Editing a nanobody against a molybdopterin synthase sulfur carrier subunit

This site poses a mixed chemical problem: nonpolar side chains on beta strands lie among acidic and basic residues, next to the tail of the chain. A binder has to cover the greasy surface while leaving nearby polar groups with either water or a new partner. The target is the molybdopterin synthase sulfur carrier subunit from Methanobacteriales, and the binder is a 119-residue nanobody.

Target sequence: MVNVKFLARFRDITGKRSVSIEHNGSISDLMNTLTEKYGNEFKDALFDKKGNLRDYMKIIVNGEDVESNGGLESNVENNDEVVIFQTIAGG

Starting design: DVQLVESGGGLVQAGGSLRLSCAASGFTVTNYYDYWGRQAPGKGREWVSGIISRSGRTAYASSVKGRFTISRDNAKNTLYLQMNNLKPEDTALYYCARVVLSGDYEDYWGQGTQVTVSS

This is the structural model for those sequences.
């Protein structure tokens, strides 16, 4: 199980502070699973119209920024903690 | 009550340097992600740089890499942004933010400090 923490806008979209998801695969695969679960508003908050992760999105896995630690292709392990937020105020 | 207060902004000539400070108070946790963002007049907000409190790892936007350095003074609970070789396009309201990475998982924002770079 992967523990995903939602901040601010993602709490509004999902109605939850966190969710536990059974997942094996990359962080990119996890993001796709979440967009399927929570719909287009979630997808639009993460990705631009071209399908790229928005440059103000931050994903932190076990306290480390994904960009500095293997990128979106790195795998998520059982019991990992994934924090998702936008780095723009009032966003 | 938690608070983030930026300072150190001002008017500087292109090629010059400024050091921004962000004083944090009222926080009791030690696991957080601190970052600087900026907003130019009439433009969207842009992430500039961030630092993980536990590891000390830093990251930078491509537009500032090699010119800006983020750092922390843990004893003073203060975040810094050293800005060198400033350009007119760096003109913006600079703000700091803290994301608490344990316990309640909340984010907090300062009000910002203005940086203006003249050509």
């Amino acid at each position: 199980m992967v523990n995903v923490k939602f901040l601010a806008r993602f709490r509004d979209i999902t109605g939850k502070r966190s969710v536990s998801i059974e997942h094996n695969g990359s962080i990119s695969d996890l993001m796709n699973t979440l967009t399927e679960k929570y719909g287009n508003e979630f997808k639009d908050a993460l990705f631009d119209k071209k399908g790229n992760l928005r440059d103000y999105m931050k994903i932190i896995v076990n306290g480390e920024d994904v960009e500095s630690n293997g990128g979106l292709e790195s795998n998520v392990e059982n019991n990992d903690e994934v924090v998702i937020f936008q780095t723009i105020a009032g966003g | 009550d938690v608070q983030l207060v930026e300072s150190g902004g001002g008017l500087v000539q292109a090629g010059g340097s400024l050091r921004l400070s962000c004083a944090a108070s009222g926080f009791t946790v030690t696991n957080y992600y601190d970052y600087w963002g900026r907003q130019a007049p009439g433009k969207g907000r842009e992430w500039v740089s961030g630092i993980i409190s536990r590891s000390g790892r830093t990251a930078y936007a491509s537009s500032v890499k090699g010119r800006f350095t983020i750092s922390r003074d843990n004893a003073k609970n203060t975040l810094y942004l050293q800005m060198n070789n400033l350009k007119p396009e760096d003109t913006a309201l600079y703000y700091c933010a803290r994301v608490v990475l344990s316990g309640d998982y909340e984010d907090y924002w300062g009000q910002g400090t203005q940086v203006t770079v003249s050509s």

All structures and binding effects here are computed, not measured. Numbering is sequential along each chain and follows no antibody scheme; CDR1, CDR2 and CDR3 are the nanobody's variable loops. Each design is made from the current lead, initially the starting design, and compared with it.

Would valine in place of Tyr33 and methionine in place of Glu106 give a better binder?

Prediction: No, a worse binder. In the current lead, Tyr33 of CDR1 rests on target Ile60 and Phe85, while Glu106 of CDR3 forms salt bridges with target Arg11 and Arg17. The edited nanobody cannot be placed reliably. Losing the ring, the charge or both may be responsible.

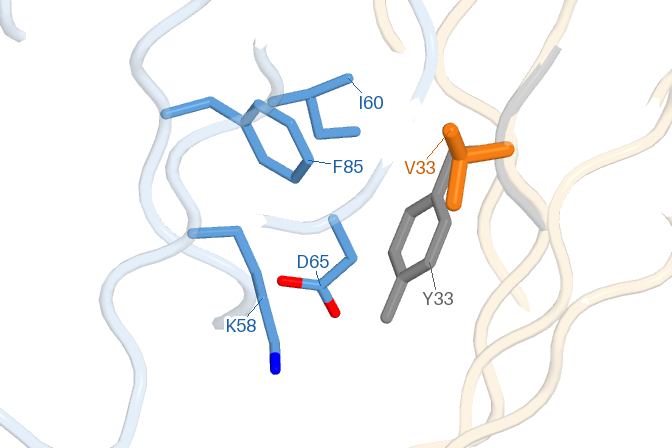
Valine (orange) in place of Tyr33 (gray), overlaid on the earlier pose, with target Ile60 and Phe85 in blue. Only one of the repeated predictions is pictured each time, with dashes for its possible hydrogen bonds; the discussion ignores those that don't recur across predictions.

Do serine in place of Val99 and phenylalanine in place of Tyr105 tend to improve or spoil binding?

Prediction: They tend to spoil it badly. Both sit in CDR3, where Val99 meets target Phe85. Tyr105 lies against target Lys5, Glu81 and Val83, hydrogen bonding to Glu81 and, through its backbone, to target Arg11. No dependable complex emerges, perhaps because a nonpolar contact turns polar as the tyrosine hydroxyl disappears.

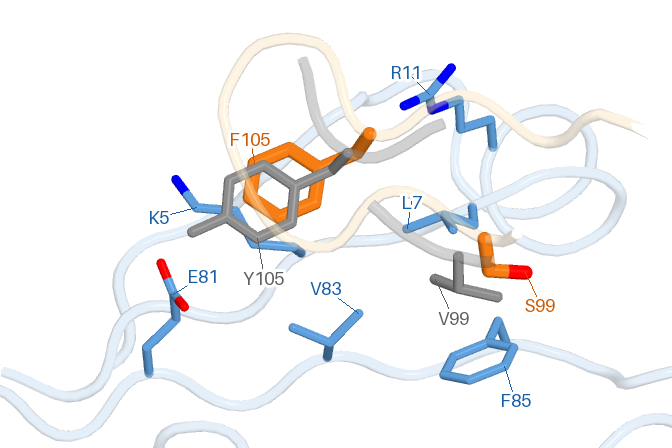
Serine in place of Val99 and phenylalanine in place of Tyr105, with target Glu81, Val83 and Phe85.

Do glutamine in place of Ala59 and glutamine in place of Tyr105 favour or disfavour binding?

Prediction: They do neither. Ala59 of CDR2 only grazes target Asp65, whereas Gln59 hydrogen bonds to it and to target Lys58. Gln105 contacts target Lys5 and Leu7 and keeps the backbone bond, but loses target Glu81 and Val83. Binder Arg54 gains a hydrogen bond to the backbone of target Asn62. Gains and losses may cancel, and the edits are not kept.

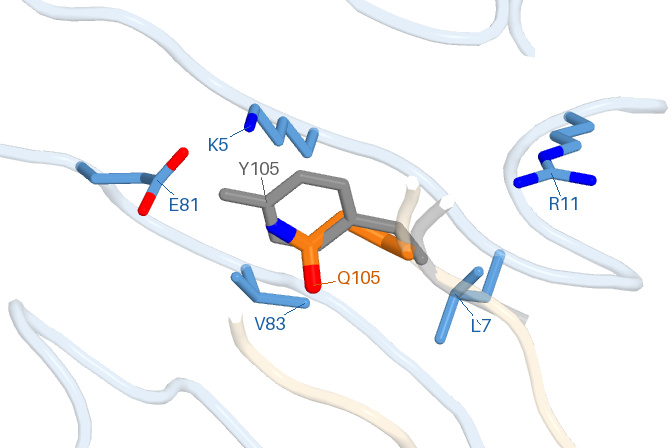
Glutamine in place of Tyr105, with target Lys5, Leu7, Arg11 and Glu81.

Can tyrosine in place of Ile52 and alanine in place of Tyr105 be regarded as beneficial?

Prediction: No, they are detrimental. Ile52 of CDR2 touches target Gly63 and Glu64; Tyr52 instead meets target Ile60 and Asp65, hydrogen bonding to the latter. Ala105 makes the same contacts as Gln105 does. Binder Leu101 now reaches target Gly63, and the binder's Gly103 backbone bonds to target Lys5, but these gains apparently fail to repay the losses.

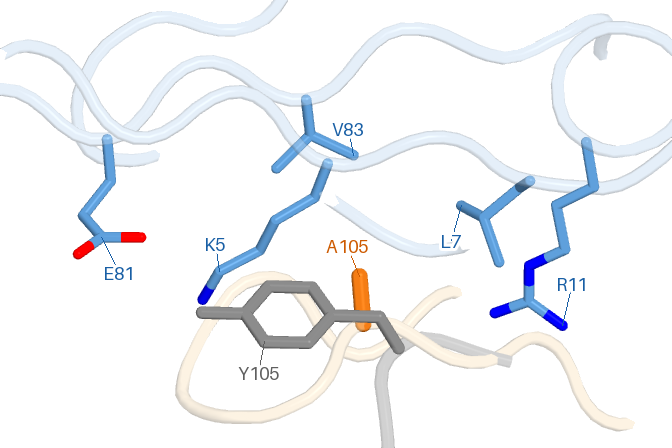
Alanine in place of Tyr105, with target Lys5, Leu7, Glu81 and Val83.

Would tyrosine in place of Arg57 and tryptophan in place of Tyr105 give a better binder?

Prediction: No, a far worse one. Arg57 of CDR2 only skims target Glu64, Ser68 and Asn69. Tryptophan is bulkier than Tyr105 and lacks the hydroxyl that suits target Glu81, but without a trustworthy model of the complex, neither edit can be singled out.

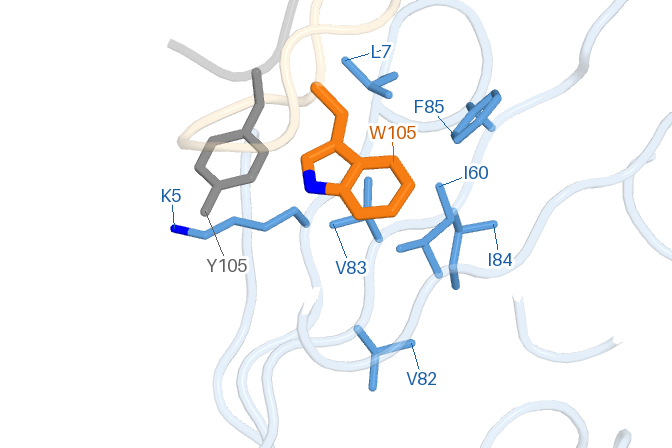
Tryptophan in place of Tyr105, overlaid on the earlier pose, with target Lys5, Leu7 and Val83.

Do threonine in place of Ser55, threonine in place of Leu101 and glutamate in place of Asp104 improve or spoil binding?

Prediction: They spoil it severely. Ser55 of CDR2 hydrogen bonds to target Glu64. In CDR3, Leu101 covers target Ile60 and Val83, and the Asp104 backbone bonds to target Arg11. The new arrangement is uncertain, though a shorter, more polar side chain at 101 plausibly covers that greasy patch poorly.

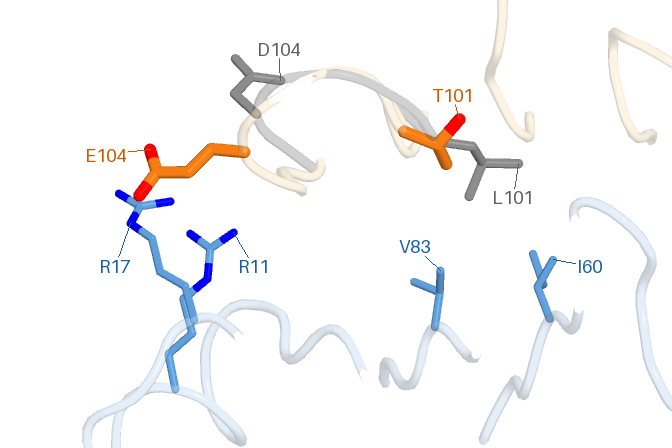
Threonine in place of Leu101 and glutamate in place of Asp104, overlaid on the earlier pose, with target Arg11, Arg17, Ile60 and Val83.

Do histidine in place of Arg57 and tyrosine in place of Leu101 favour or disfavour binding?

Prediction: They disfavour it. His57 stays peripheral, just brushing target Ser68. Tyr101 retains the leucine's contacts with target Ile60 and Val83 and adds target Gly63. The contacts do not explain the decline.

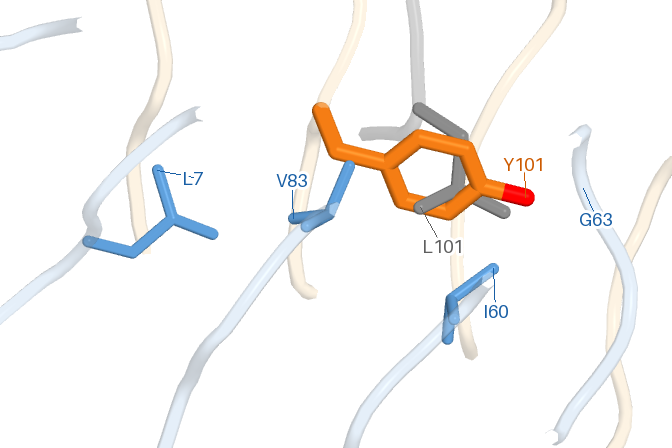
Tyrosine in place of Leu101, with target Ile60, Gly63 and Val83.

Are histidine in place of Tyr33 and glutamate in place of Asp104 beneficial for engaging the target?

Prediction: No, they are strongly detrimental. The nanobody finds no convincing placement. Histidine offers target Ile60 and Phe85 a smaller, more polar ring, which may suit them less well. Asp104 bonds through its backbone, but an effect of lengthening its side chain cannot be excluded.

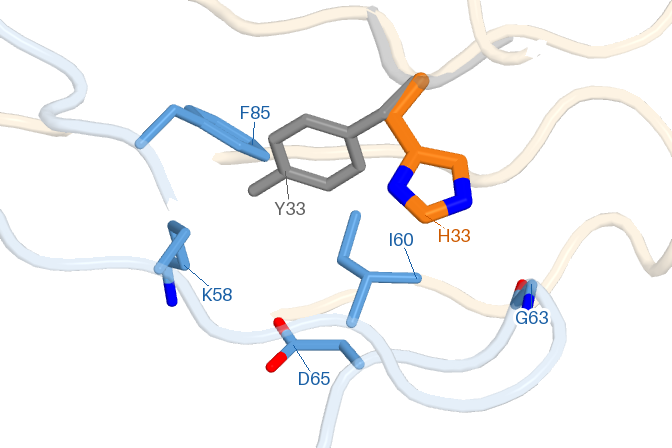
Histidine in place of Tyr33, overlaid on the earlier pose, with target Lys58, Ile60 and Phe85.

Would phenylalanine in place of Tyr33 and lysine in place of Tyr35 make a better binder?

Prediction: No, a much worse binder. Tyr35 of CDR1 leans on target Thr87 and hydrogen bonds to its backbone. Lysine substitutes a flexible, charged chain, a bigger chemical change than removing the hydroxyl at 33. Either could matter, as the new contacts cannot be modelled with confidence.

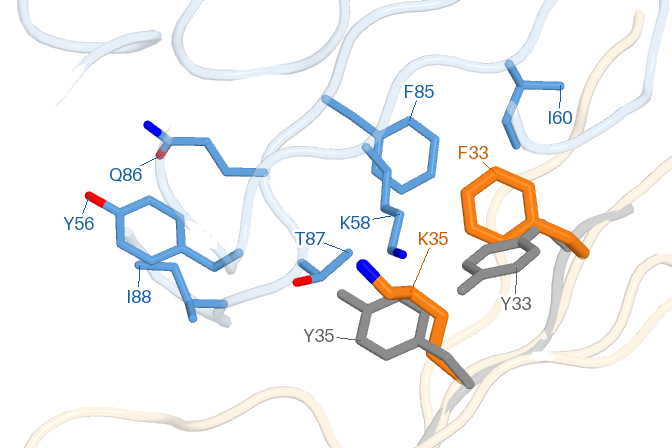
Phenylalanine in place of Tyr33 and lysine in place of Tyr35, overlaid on the earlier pose, with target Ile60, Phe85 and Thr87.

Do asparagine in place of Tyr35 and alanine in place of Asp104 tend to improve or spoil binding?

Prediction: They tend to spoil it greatly. No reliable complex results. Asparagine can form hydrogen bonds but is probably too short to reach the backbone of target Thr87. Alanine also removes a negative charge near target Arg11.

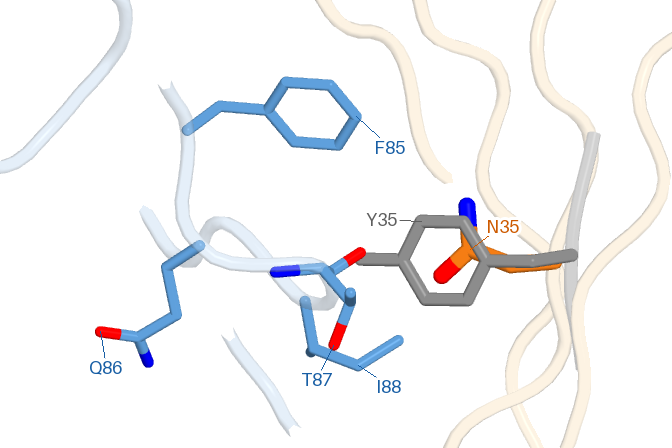
Asparagine in place of Tyr35, with target Phe85, Thr87 and Ile88.

Do phenylalanine in place of Tyr35 and aspartate in place of Ile52 favour or disfavour binding?

Prediction: They strongly disfavour it. Phenylalanine lacks the hydroxyl for bonding to target Thr87, and aspartate brings negative charge toward target Glu64 and Asp65. Both are plausible costs, although the binding geometry is unresolved.

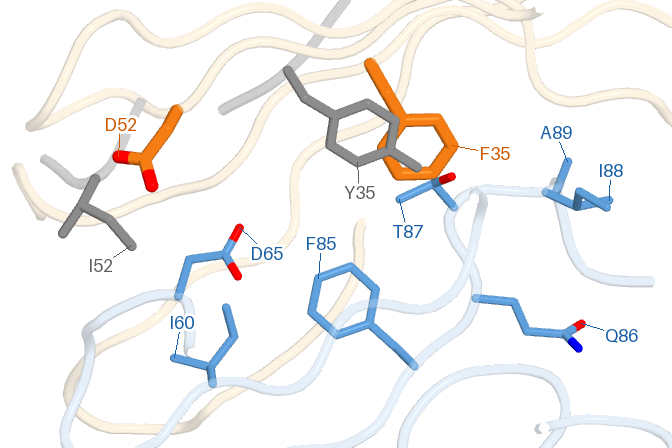
Phenylalanine in place of Tyr35 and aspartate in place of Ile52, with target Asp65 and Thr87.

Can histidine in place of Tyr33 and arginine in place of Tyr105 be regarded as beneficial?

Prediction: No, they are highly detrimental. Both tyrosines cover nonpolar parts of the target's strands, and both replacements are more polar. Arginine might pair with target Glu81 but could also repel target Lys5; the modelled complex is too doubtful to tell.

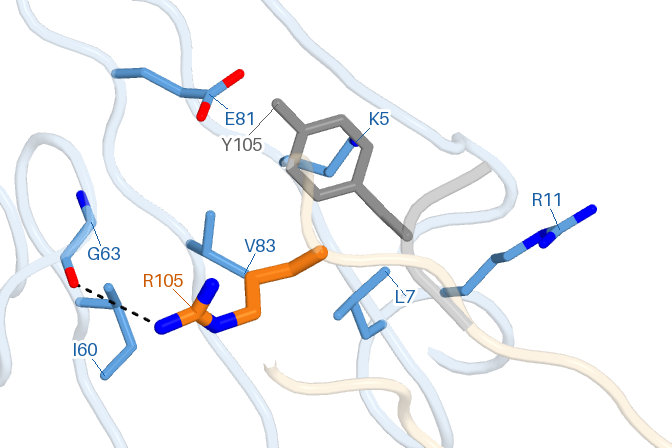
Arginine in place of Tyr105, with target Lys5, Arg11 and Glu81.

Would threonine in place of Ile52, aspartate in place of Ser55 and methionine in place of Asp107 give a better binder?

Prediction: Yes, a better binder, which becomes the current lead. Asp107 of CDR3 hardly reaches target Leu7 and Ala8, whereas Met107 settles against target Leu7 and Phe85, a sensible home for a flexible nonpolar chain. Position 52 trades target Gly63 and Glu64 for Asp65. Binder Arg54 gains contact with target Gly63 and a hydrogen bond to the backbone of target Asn62. Asp55, however, replaces a hydrogen bond to target Glu64 with a nearby like charge, so not every edit necessarily helps.

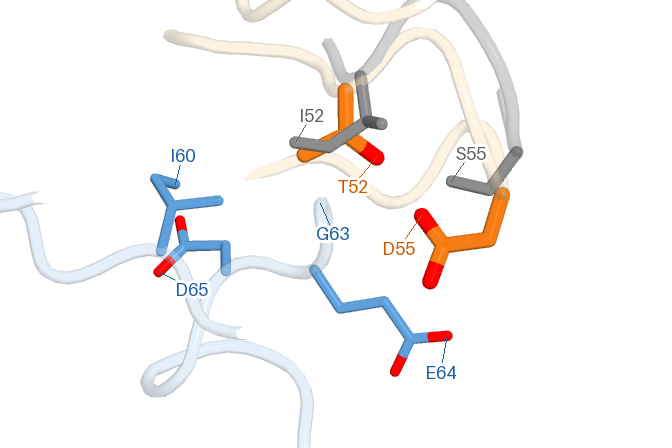
Threonine in place of Ile52 and aspartate in place of Ser55, with target Gly63, Glu64 and Asp65.

Do threonine in place of Asn31 and threonine in place of Val100 improve or spoil binding?

Prediction: They improve it, and both join the current lead. Position 31 in CDR1 only brushes target Gly63 before and after, and position 100 in CDR3 has no lasting target contact either way. The contacts leave the gain unexplained, though an effect on loop shape is possible.

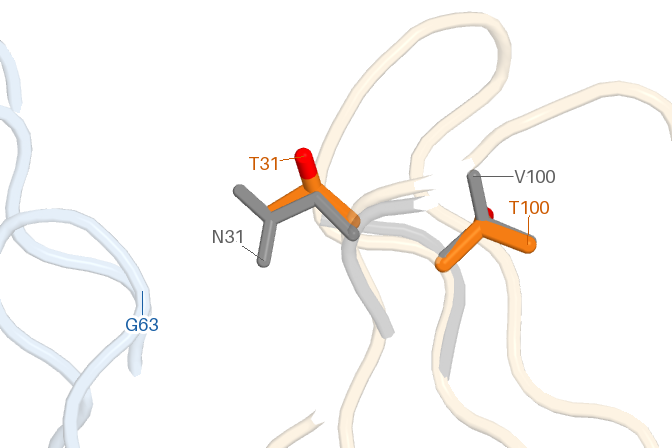
Threonines in place of Asn31 and Val100, with target Gly63.

Do isoleucine in place of Arg54 and lysine in place of Arg57 favour or disfavour binding?

Prediction: They favour it, and both are carried forward. In CDR2, Ile54 gives up the arginine's hydrogen bond to target Asn62 but lies against target Gly63 and Glu64. Lys57 keeps the contact Arg57 now has with target Ser68, and also touches and hydrogen bonds to target Asn69. A closer fit along this stretch may account for the gain.

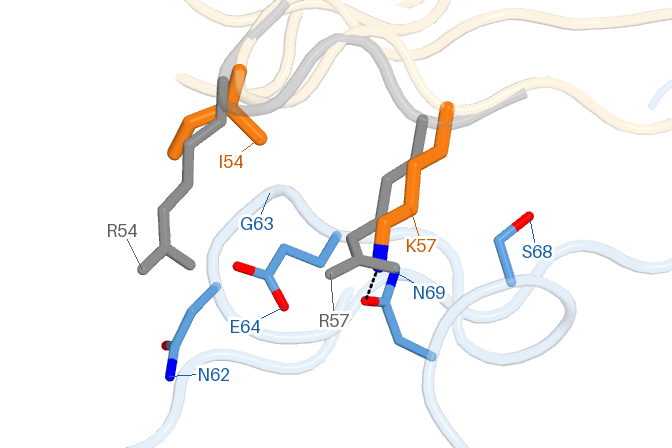
Isoleucine in place of Arg54 and lysine in place of Arg57, with target Gly63, Glu64, Ser68 and Asn69.

Are asparagine in place of Tyr35 and methionine in place of Tyr105 beneficial for engaging the target?

Prediction: No, they are severely detrimental. Asn35 loses the hydrogen bond and scarcely reaches target Thr87 and Ile88. Met105 contacts target Lys5, Leu7 and Val83 and keeps the backbone bond to target Arg11, but loses target Glu81. Binder Met107 also leaves target Phe85, and binder Asp104 loses a backbone bond to target Arg17, suggesting that the disturbance spreads.

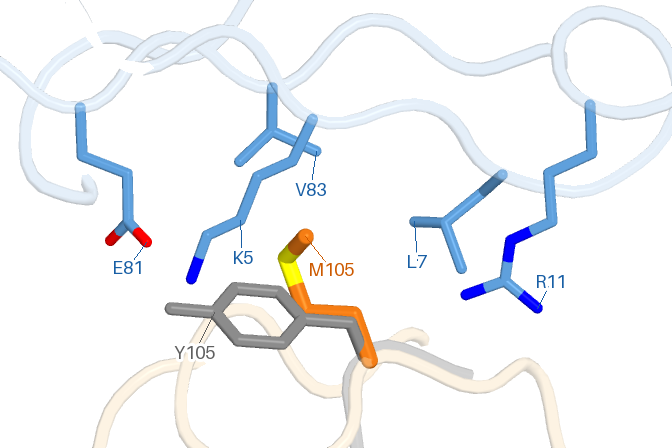
Methionine in place of Tyr105, with target Lys5, Leu7, Glu81 and Val83.

The best design overall carries Thr31, Thr52, Ile54, Asp55, Lys57, Thr100 and Met107. It is predicted to bind far better than the starting design, with a confidently modelled interface.

Final design: DVQLVESGGGLVQAGGSLRLSCAASGFTVTTYYDYWGRQAPGKGREWVSGITSIDGKTAYASSVKGRFTISRDNAKNTLYLQMNNLKPEDTALYYCARVTLSGDYEMYWGQGTQVTVSS

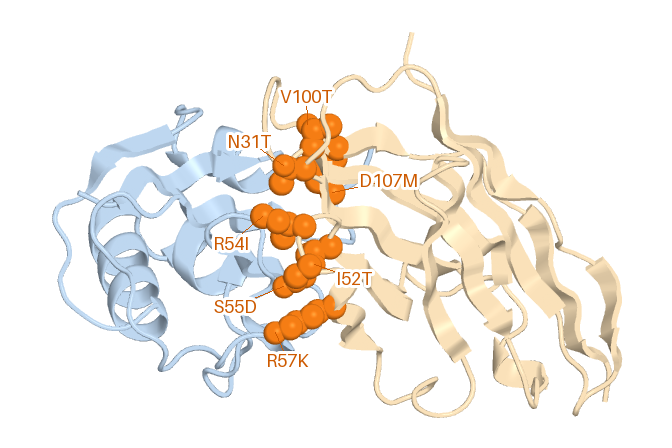
The whole final complex, with the target pale blue, the binder pale orange and side chains that differ from the start as orange spheres.

The predictions favour aromatic and nonpolar cover for the target's strands: binder Tyr33, Val99 and Met107 around target Phe85, and binder Leu101 over target Ile60 and Val83. Tyrosine suits binder positions 35 and 105, probably because it combines packing with a hydrogen bond, to target Thr87 and Glu81 respectively. Binder Glu106 supplies a negative charge for target Arg11 and Arg17, while the nanobody's framework residues Arg45, Trp47 and Trp109 hold the target's tail. In CDR2, the favoured combination has a small Thr52, a nonpolar Ile54 and a hydrogen-bonding Lys57 along the target's stretch from Gly63 to Asn69.

The predictions argue against replacing binder Tyr33, Tyr35 or Leu101, since every design that does so fares worse. Replacing binder Tyr105 at best breaks even, with glutamine there and new hydrogen bonds elsewhere. Because the edits always come in groups, these preferences are firmer for the combinations than for any single side chain.